A glutamine on a helix near the target's C-terminus stood in the midst of this binding site, within reach of both ends of the binder. The target was an invasion associated locus B family protein from Rosenbergiella australiborealis, possibly a single domain of it, and the binder was a 91-residue minibinder. All structures here were computer models, and all effects on binding were predicted from them rather than measured.

Target sequence: MKKIIFFIIFAAMTSQMALATPKTKHSSFPIKATAGQWTLQCTGQSFDKCILYSQIFDGNNTRSLLVNFKLQSRNSATLYIGTPLDVSLIDNLSLSLADNSPFNVPFVACYKTGCMSQANVDNLSSISSNKIMNISYFSSTPHEIKRFSISLLGIEQLLSILPKK

Starting binder: DEDEDDDDGLRAELEFDEDGSSYKFSFSSSDDLEETKKRLFELIMSAAKEEIEKAKKNGKSDEDIEEIEEEFKEAYEIFLGLVENFFKNKQ

The predicted pose of the binder on its target:
Amino acid sequence: MKKIIFFIIFAAMTSQMALATPKTKHSSFPIKATAGQWTLQCTGQSFDKCILYSQIFDGNNTRSLLVNFKLQSRNSATLYIGTPLDVSLIDNLSLSLADNSPFNVPFVACYKTGCMSQANVDNLSSISSNKIMNISYFSSTPHEIKRFSISLLGIEQLLSILPKK
Amino acid sequence: DEDEDDDDGLRAELEFDEDGSSYKFSFSSSDDLEETKKRLFELIMSAAKEEIEKAKKNGKSDEDIEEIEEEFKEAYEIFLGLVENFFKNKQ
């Protein structure tokens, strides 16, 4: 009698334990949201699982610029800016917001797909509250300035999608 | 003079994958919030129904089915919050 009860309980517990251990996680993530020229892409609900980016292509469908915020919190990120390979590293990449003086964003690496500059952003809201971001770099051959104005419309709305924590 | 208007609104597209299927949900800040919430609910319920029917055909127990239901309930709550936040973020 006790042995039969133990076998039934053991089989039920084994079945429940196997059923309570999901093999794959059904997730509402990754998510991808777009607003204006910007895309928020997340693999989880926290900011540190998200990137916020915009891309510009030329007439030959070659990417002239990538602006990518790898988010860390609601107000902090690492900014990565991607350029084509044929860029002058001596002249640096320049970034400005509204009427503020431009500042240089140093190049940190070049890959087969392009060069990358990087900066830390400690106050993302000081960027996202602006209407336009201006970016420039020099091509190498010919030596020529390339200028981009990127609308910041939609960034604050995208960032608000995530929980405020 | 200006037929081009900002009345376009901002657009959002939420995408999630469930067991090899990809589900997309698109909406605009100019849409009606309550209608958008109804559309979201209908999408999630339809996806849940499909996954539960698959689980039953594969001989899954009631406990497996409850776990699937809880996962879709969580997905709905997350997406509902994202939708509500998107509409509330008007300055």

That glutamine, Q157, met binder residues L10, F86 and N89. The binder's first strand touched target A33, while its second helix ran past target H26, F29, I31 and I161. Each mutant was compared with the template, the best design up to that point.

## Mutant 1: L10F

Binder L10, in a loop, packed against target A35, L153, G154 and Q157. With phenylalanine there, the ranking was essentially unchanged, and the template stayed. The ring reached the same residues, so its extra bulk apparently found nothing new to cover.

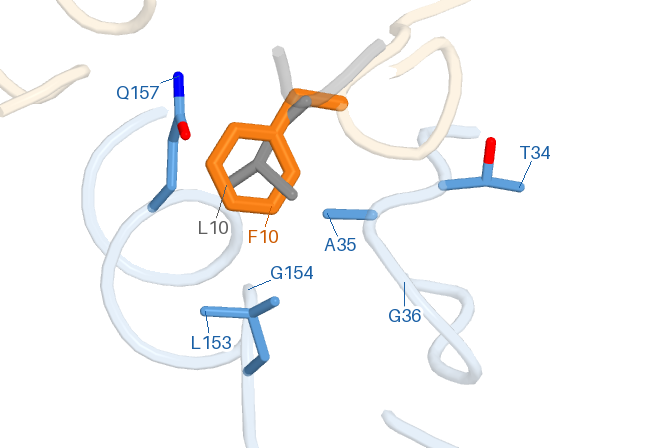
L10F beside target A35, L153, G154 and Q157, with the old side chain gray, the new one orange and target residues blue. The close-ups each come from a single predicted structure, whose polar contacts are dashed; the discussion ignores those that don't recur across predictions.

## Mutant 2: E4K/L10I/L82F

Binder E4 had no stable contact, L10 sat as before, and L82, on the second helix, touched target I161. The result was a predicted gain, and all three edits were carried forward. K4 remained free and I10 gave up Q157, but F82 reached L158 as well as I161. A larger ring covering more hydrophobic surface is a plausible cause, though no edit was tested alone.

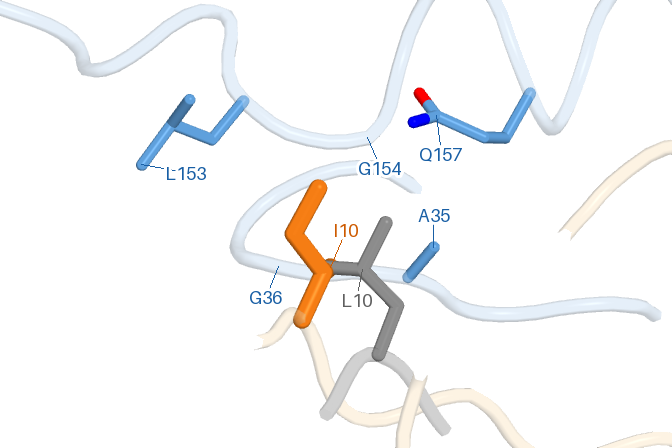
L10I with target A35, L153, G154 and Q157.

## Mutant 3: L14F/E74K/F86M

On the binder's strand, L14 rested on target A33; on its helix, E74 hydrogen-bonded to target S28 and F86 lay against Q157. This mutant ranked lower. F14 only grazed K32, K74 had no lasting partner, and M86 moved to I161. Each edit gave up an existing interaction, so any of them could have contributed.

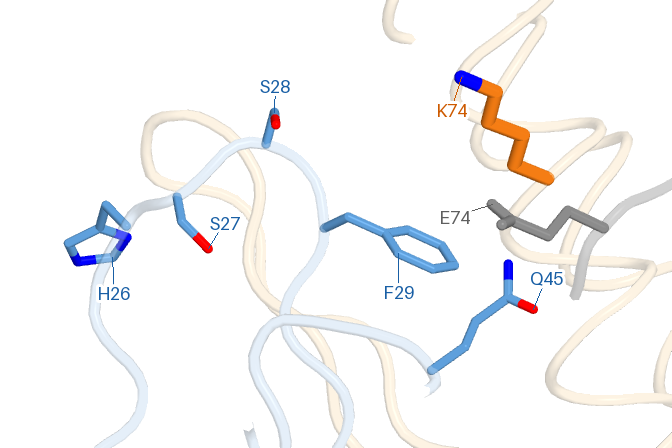
E74K near target H26, S27, S28 and F29.

## Mutant 4: E67D/F86H/K90I

Binder E67 packed against target K25 and H26, forming a salt bridge with K25. F86 contacted Q157, which K90 only brushed. The predicted effect was negative. The shorter D67 lost its contacts, H86 scarcely reached A35 and Q157, and I90 added nothing. Both the broken salt bridge and the poorer packing at 86 may have mattered.

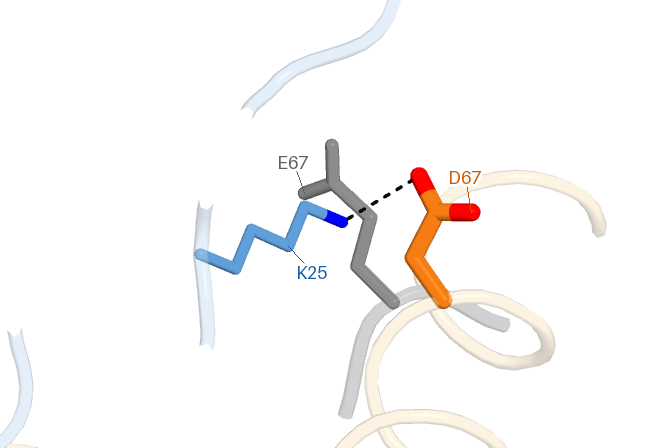
E67D and target K25, with the old binder laid onto the new pose.

## Mutant 5: E67Q/F82Y/K90F

These edits replaced the binder's salt bridge partner for K25, its ring against L158 and I161, and its lysine at the edge of Q157. The mutant came out behind in the prediction, with no reliable pose from which to read contacts. Glutamine cannot form a salt bridge, and tyrosine may have pushed a hydroxyl into a nonpolar patch, but both explanations are conjecture.

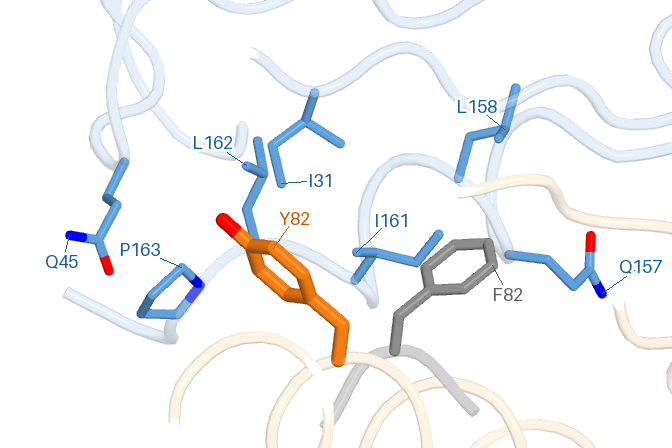
F82Y among target I31, Q157, L158 and I161.

## Mutant 6: F16I/F82Y/N85D

Binder F16 lightly touched target S28, P30 and I31, F82 covered L158 and I161, and N85 leaned on S160. A large predicted loss followed, and the binder's placement was again uncertain. Sharing F82Y with the previous mutant cast suspicion on the hydroxyl, although the smaller residue at 16 or the new charge at 85 could also have been responsible.

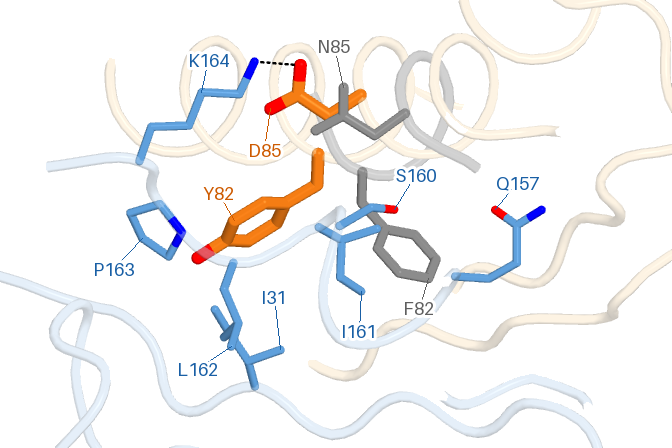
F82Y and N85D near target I31, Q157, S160 and I161.

## Mutant 7: L14F/E15L/A75E

Binder L14 contacted target A33, E15 made a backbone hydrogen bond with K32, and A75 just reached S28. The combination ranked lower and yielded no trustworthy pose. L14F had now appeared in two unfavorable mutants, hinting that a ring fits poorly where the strands meet, but it was never isolated.

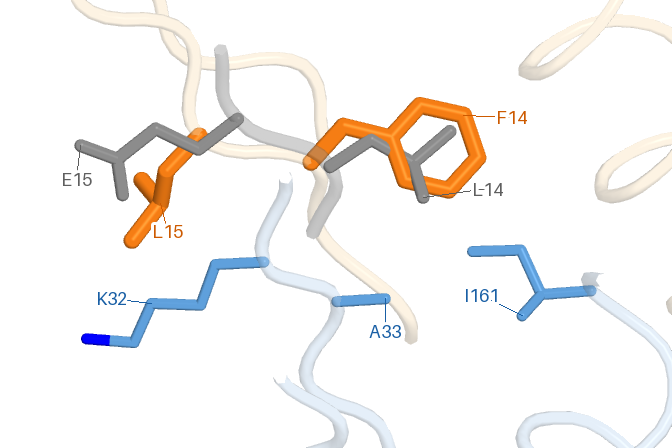
L14F and E15L near target K32 and A33, with the mutant laid onto the earlier design's pose.

## Mutant 8: D7L/E15Q/N89V

Binder D7 had no regular partner, E15 paired with the backbone of target K32, and N89 touched Q157 and hydrogen-bonded to S160. This mutant came out ahead in the prediction and became the template. Q15 kept the backbone bond and also packed against K32, L7 skimmed G154 and Q157, and V89 lost its hold on the target. The closer fit along the strand may have helped, and the contacts of N89 appeared dispensable in this combination.

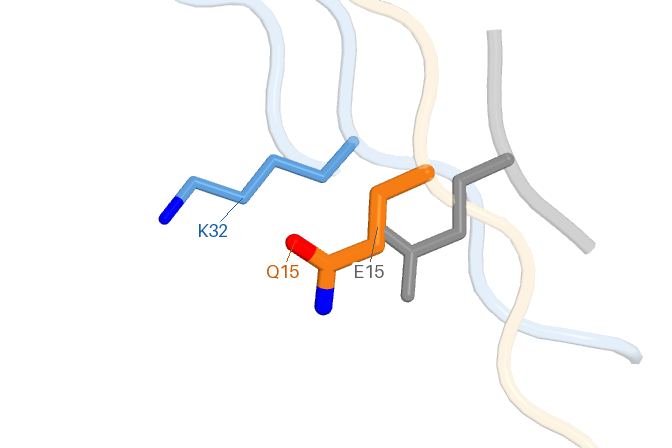
E15Q next to target K32.

## Mutant 9: F86H

Binder F86 lay against target Q157 in the new template. Histidine alone at this position ranked far lower. The binder adopted a different pose, with H86 hydrogen-bonding to S160 and touching I161. The new polar bonds apparently could not replace a nonpolar ring lying along the glutamine side chain.

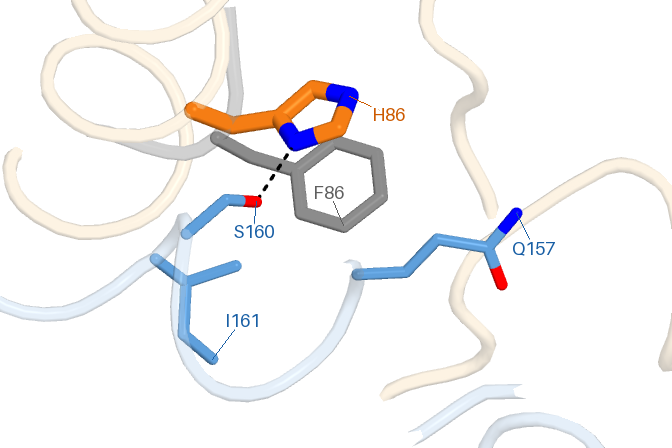
F86H with target Q157, S160 and I161, the old binder laid onto the new pose.

## Mutant 10: K90I

Binder K90, in the terminal loop, had no persistent target contact. The predicted effect of isoleucine was strongly negative. I90 packed against Q157, but the pose shifted, and binder A12, Q15 and E70 lost their packing on target A35, K32 and H26, respectively. One local contact may have come at the expense of the wider fit.

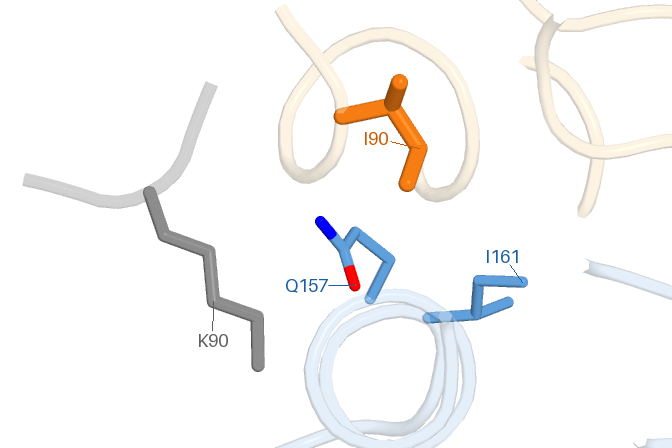
K90I near target Q157 and I161, with the old binder laid onto the new pose.

## Mutant 11: K90M

The same free binder lysine was changed to methionine, which is similarly long and flexible but uncharged. This produced a large predicted loss. M90 also settled on Q157, and binder E70 left target H26. Since an unbranched side chain fared as poorly as a branched one, lost charge or added hydrophobicity seemed a likelier cause than shape.

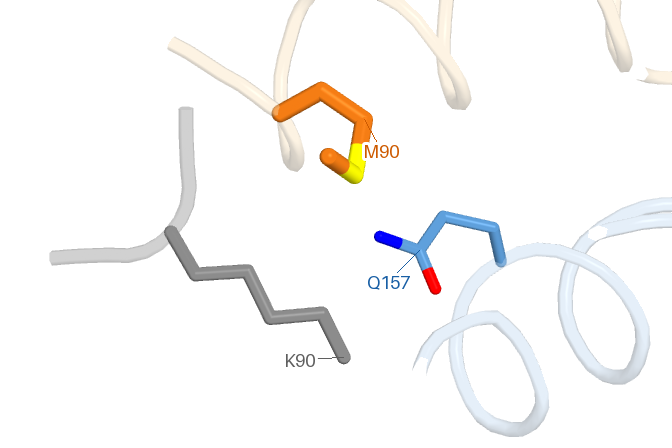
K90M beside target Q157, with the old binder laid onto the new pose.

## Mutant 12: E63I/I68V/E74K

Binder E63 and I68 made no sustained target contact, whereas E74 now packed against H26 and F29. The mutant came out behind in the prediction. I63 and V68 stayed clear of the target, and K74 barely met F29. As in mutant 3, lysine at 74 went with a poorer grip on this loop, though the other edits could have affected the binder's own helix.

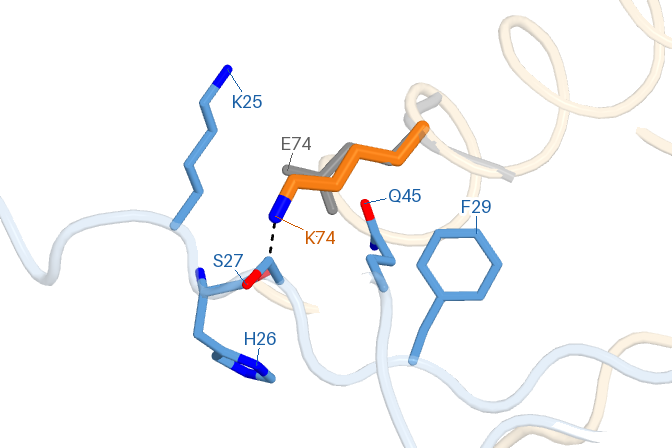
E74K near target K25, H26 and F29, with the old binder laid onto the new pose.

## Mutant 13: Q15E

This edit restored the binder's original glutamate, replacing the glutamine that packed against target K32 and bonded to its backbone. It ranked far lower. E15 retained only a glancing contact, without the backbone bond, and binder I78 lost target I31. Although glutamate beside lysine might look attractive, the neutral amide seemed to support strand pairing better here, which suggests that E15Q contributed to mutant 8's predicted gain.

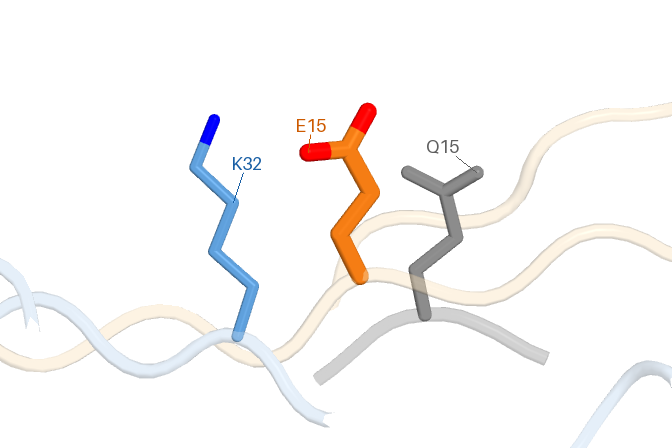
Q15E and target K32, with the old binder laid onto the new pose.

## Mutant 14: A75K

Binder A75, on the second helix, packed against target F29. Lysine brought a predicted gain and was kept in the template. K75 touched the same residue, so the contacts did not explain the difference, though its long aliphatic stem might cover the ring better. Binder E70 lost H26 here too, making that contact a weak explanation for the earlier losses.

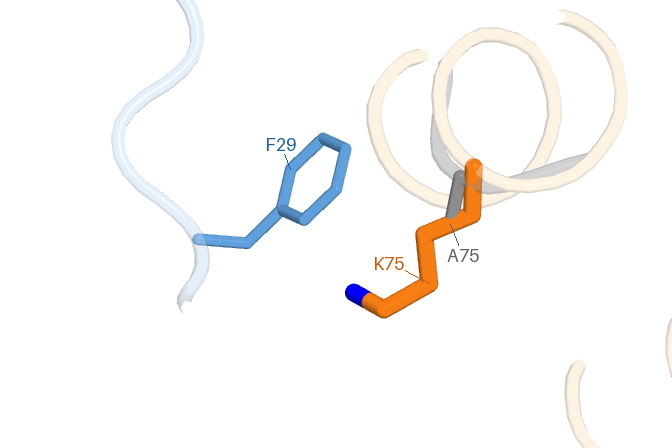
A75K against target F29.

## Mutant 15: F86H

Binder F86, still resting on target Q157, was changed to histidine with K75 now present. The predicted effect was strongly negative. H86 hardly touched A35 and Q157, and binder E71, E74 and K75 all came away from F29, despite new contacts from F79 and N85. The phenylalanine probably helped seat the whole helix.

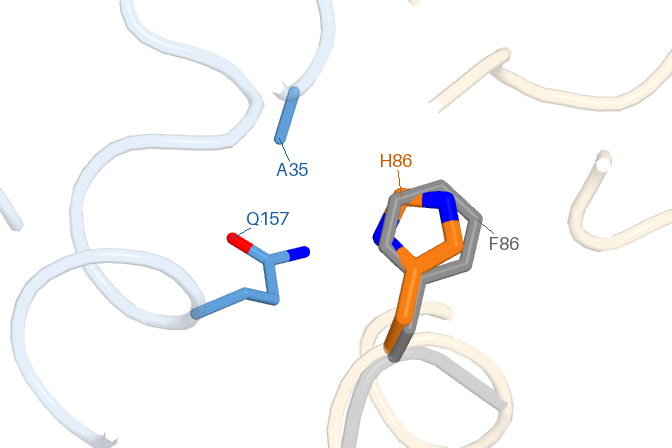
F86H near target A35 and Q157, with the old binder laid onto the new pose.

## Mutant 16: K90F

In this template, binder K90 made only a faint contact with target Q157. Phenylalanine in its place ranked lower. F90 packed against A35, Q157, L158 and I161, but in a different pose. Like the other hydrophobic replacements at 90, it may have drawn the tail onto the target and disturbed a better arrangement.

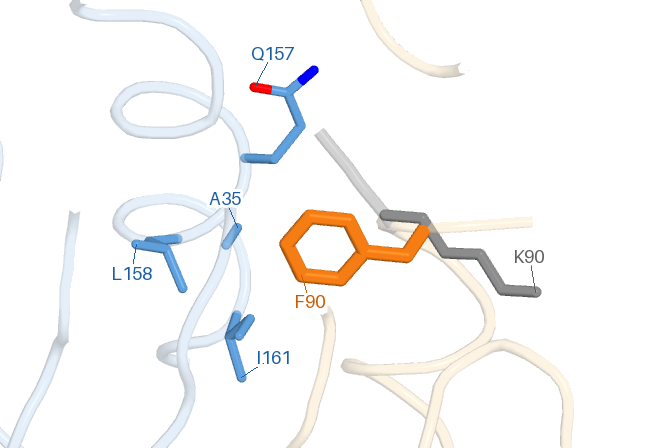
K90F among target A35, Q157, L158 and I161, with the old binder laid onto the new pose.

## What the target wanted

The best design was mutant 14, carrying E4K/D7L/L10I/E15Q/A75K/L82F/N89V. It ranked far higher than the start, and its interface was predicted with confidence.

Final binder: DEDKDDLDGIRAELQFDEDGSSYKFSFSSSDDLEETKKRLFELIMSAAKEEIEKAKKNGKSDEDIEEIEEEFKEKYEIFLGFVENFFKVKQ

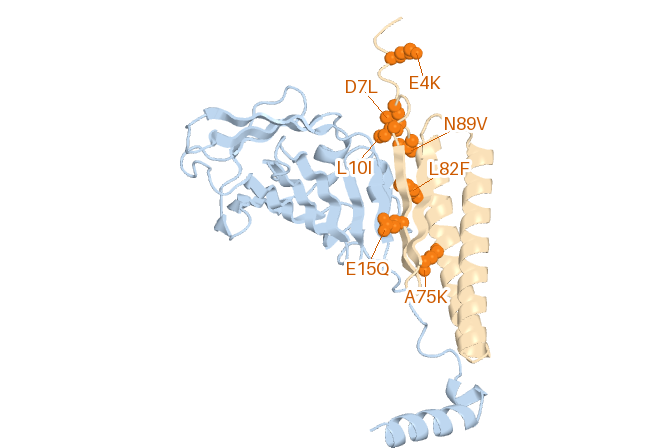
The final complex, with the target pale blue, the binder pale orange and side chains that differ from the start as orange spheres.

The predictions favored a paired strand alongside a well-seated helix. Binder R11, E13 and Q15 made backbone hydrogen bonds with target G36, T34 and K32, with neutral glutamine preferred to glutamate at 15. Binder A12 and L14 rested on target A35 and A33, while the aliphatic L7 and I10 covered L153.

On the helix, the predictions favored nonpolar side chains toward the target's C-terminal region: F82 against Q157, L158 and I161, F86 against Q157, and I78 across F29, I31 and I161. Target F29 was also flanked by the long side chains of binder E71, E74 and K75, with lysine preferred to alanine at 75.

The clearest things to avoid in the binder were histidine at 86, glutamate at 15 and hydrophobic replacements for K90, even those that added contacts. Tyrosine at 82, phenylalanine at 14, lysine at 74 and changes to E67 also looked unfavorable, but were seen only alongside other edits.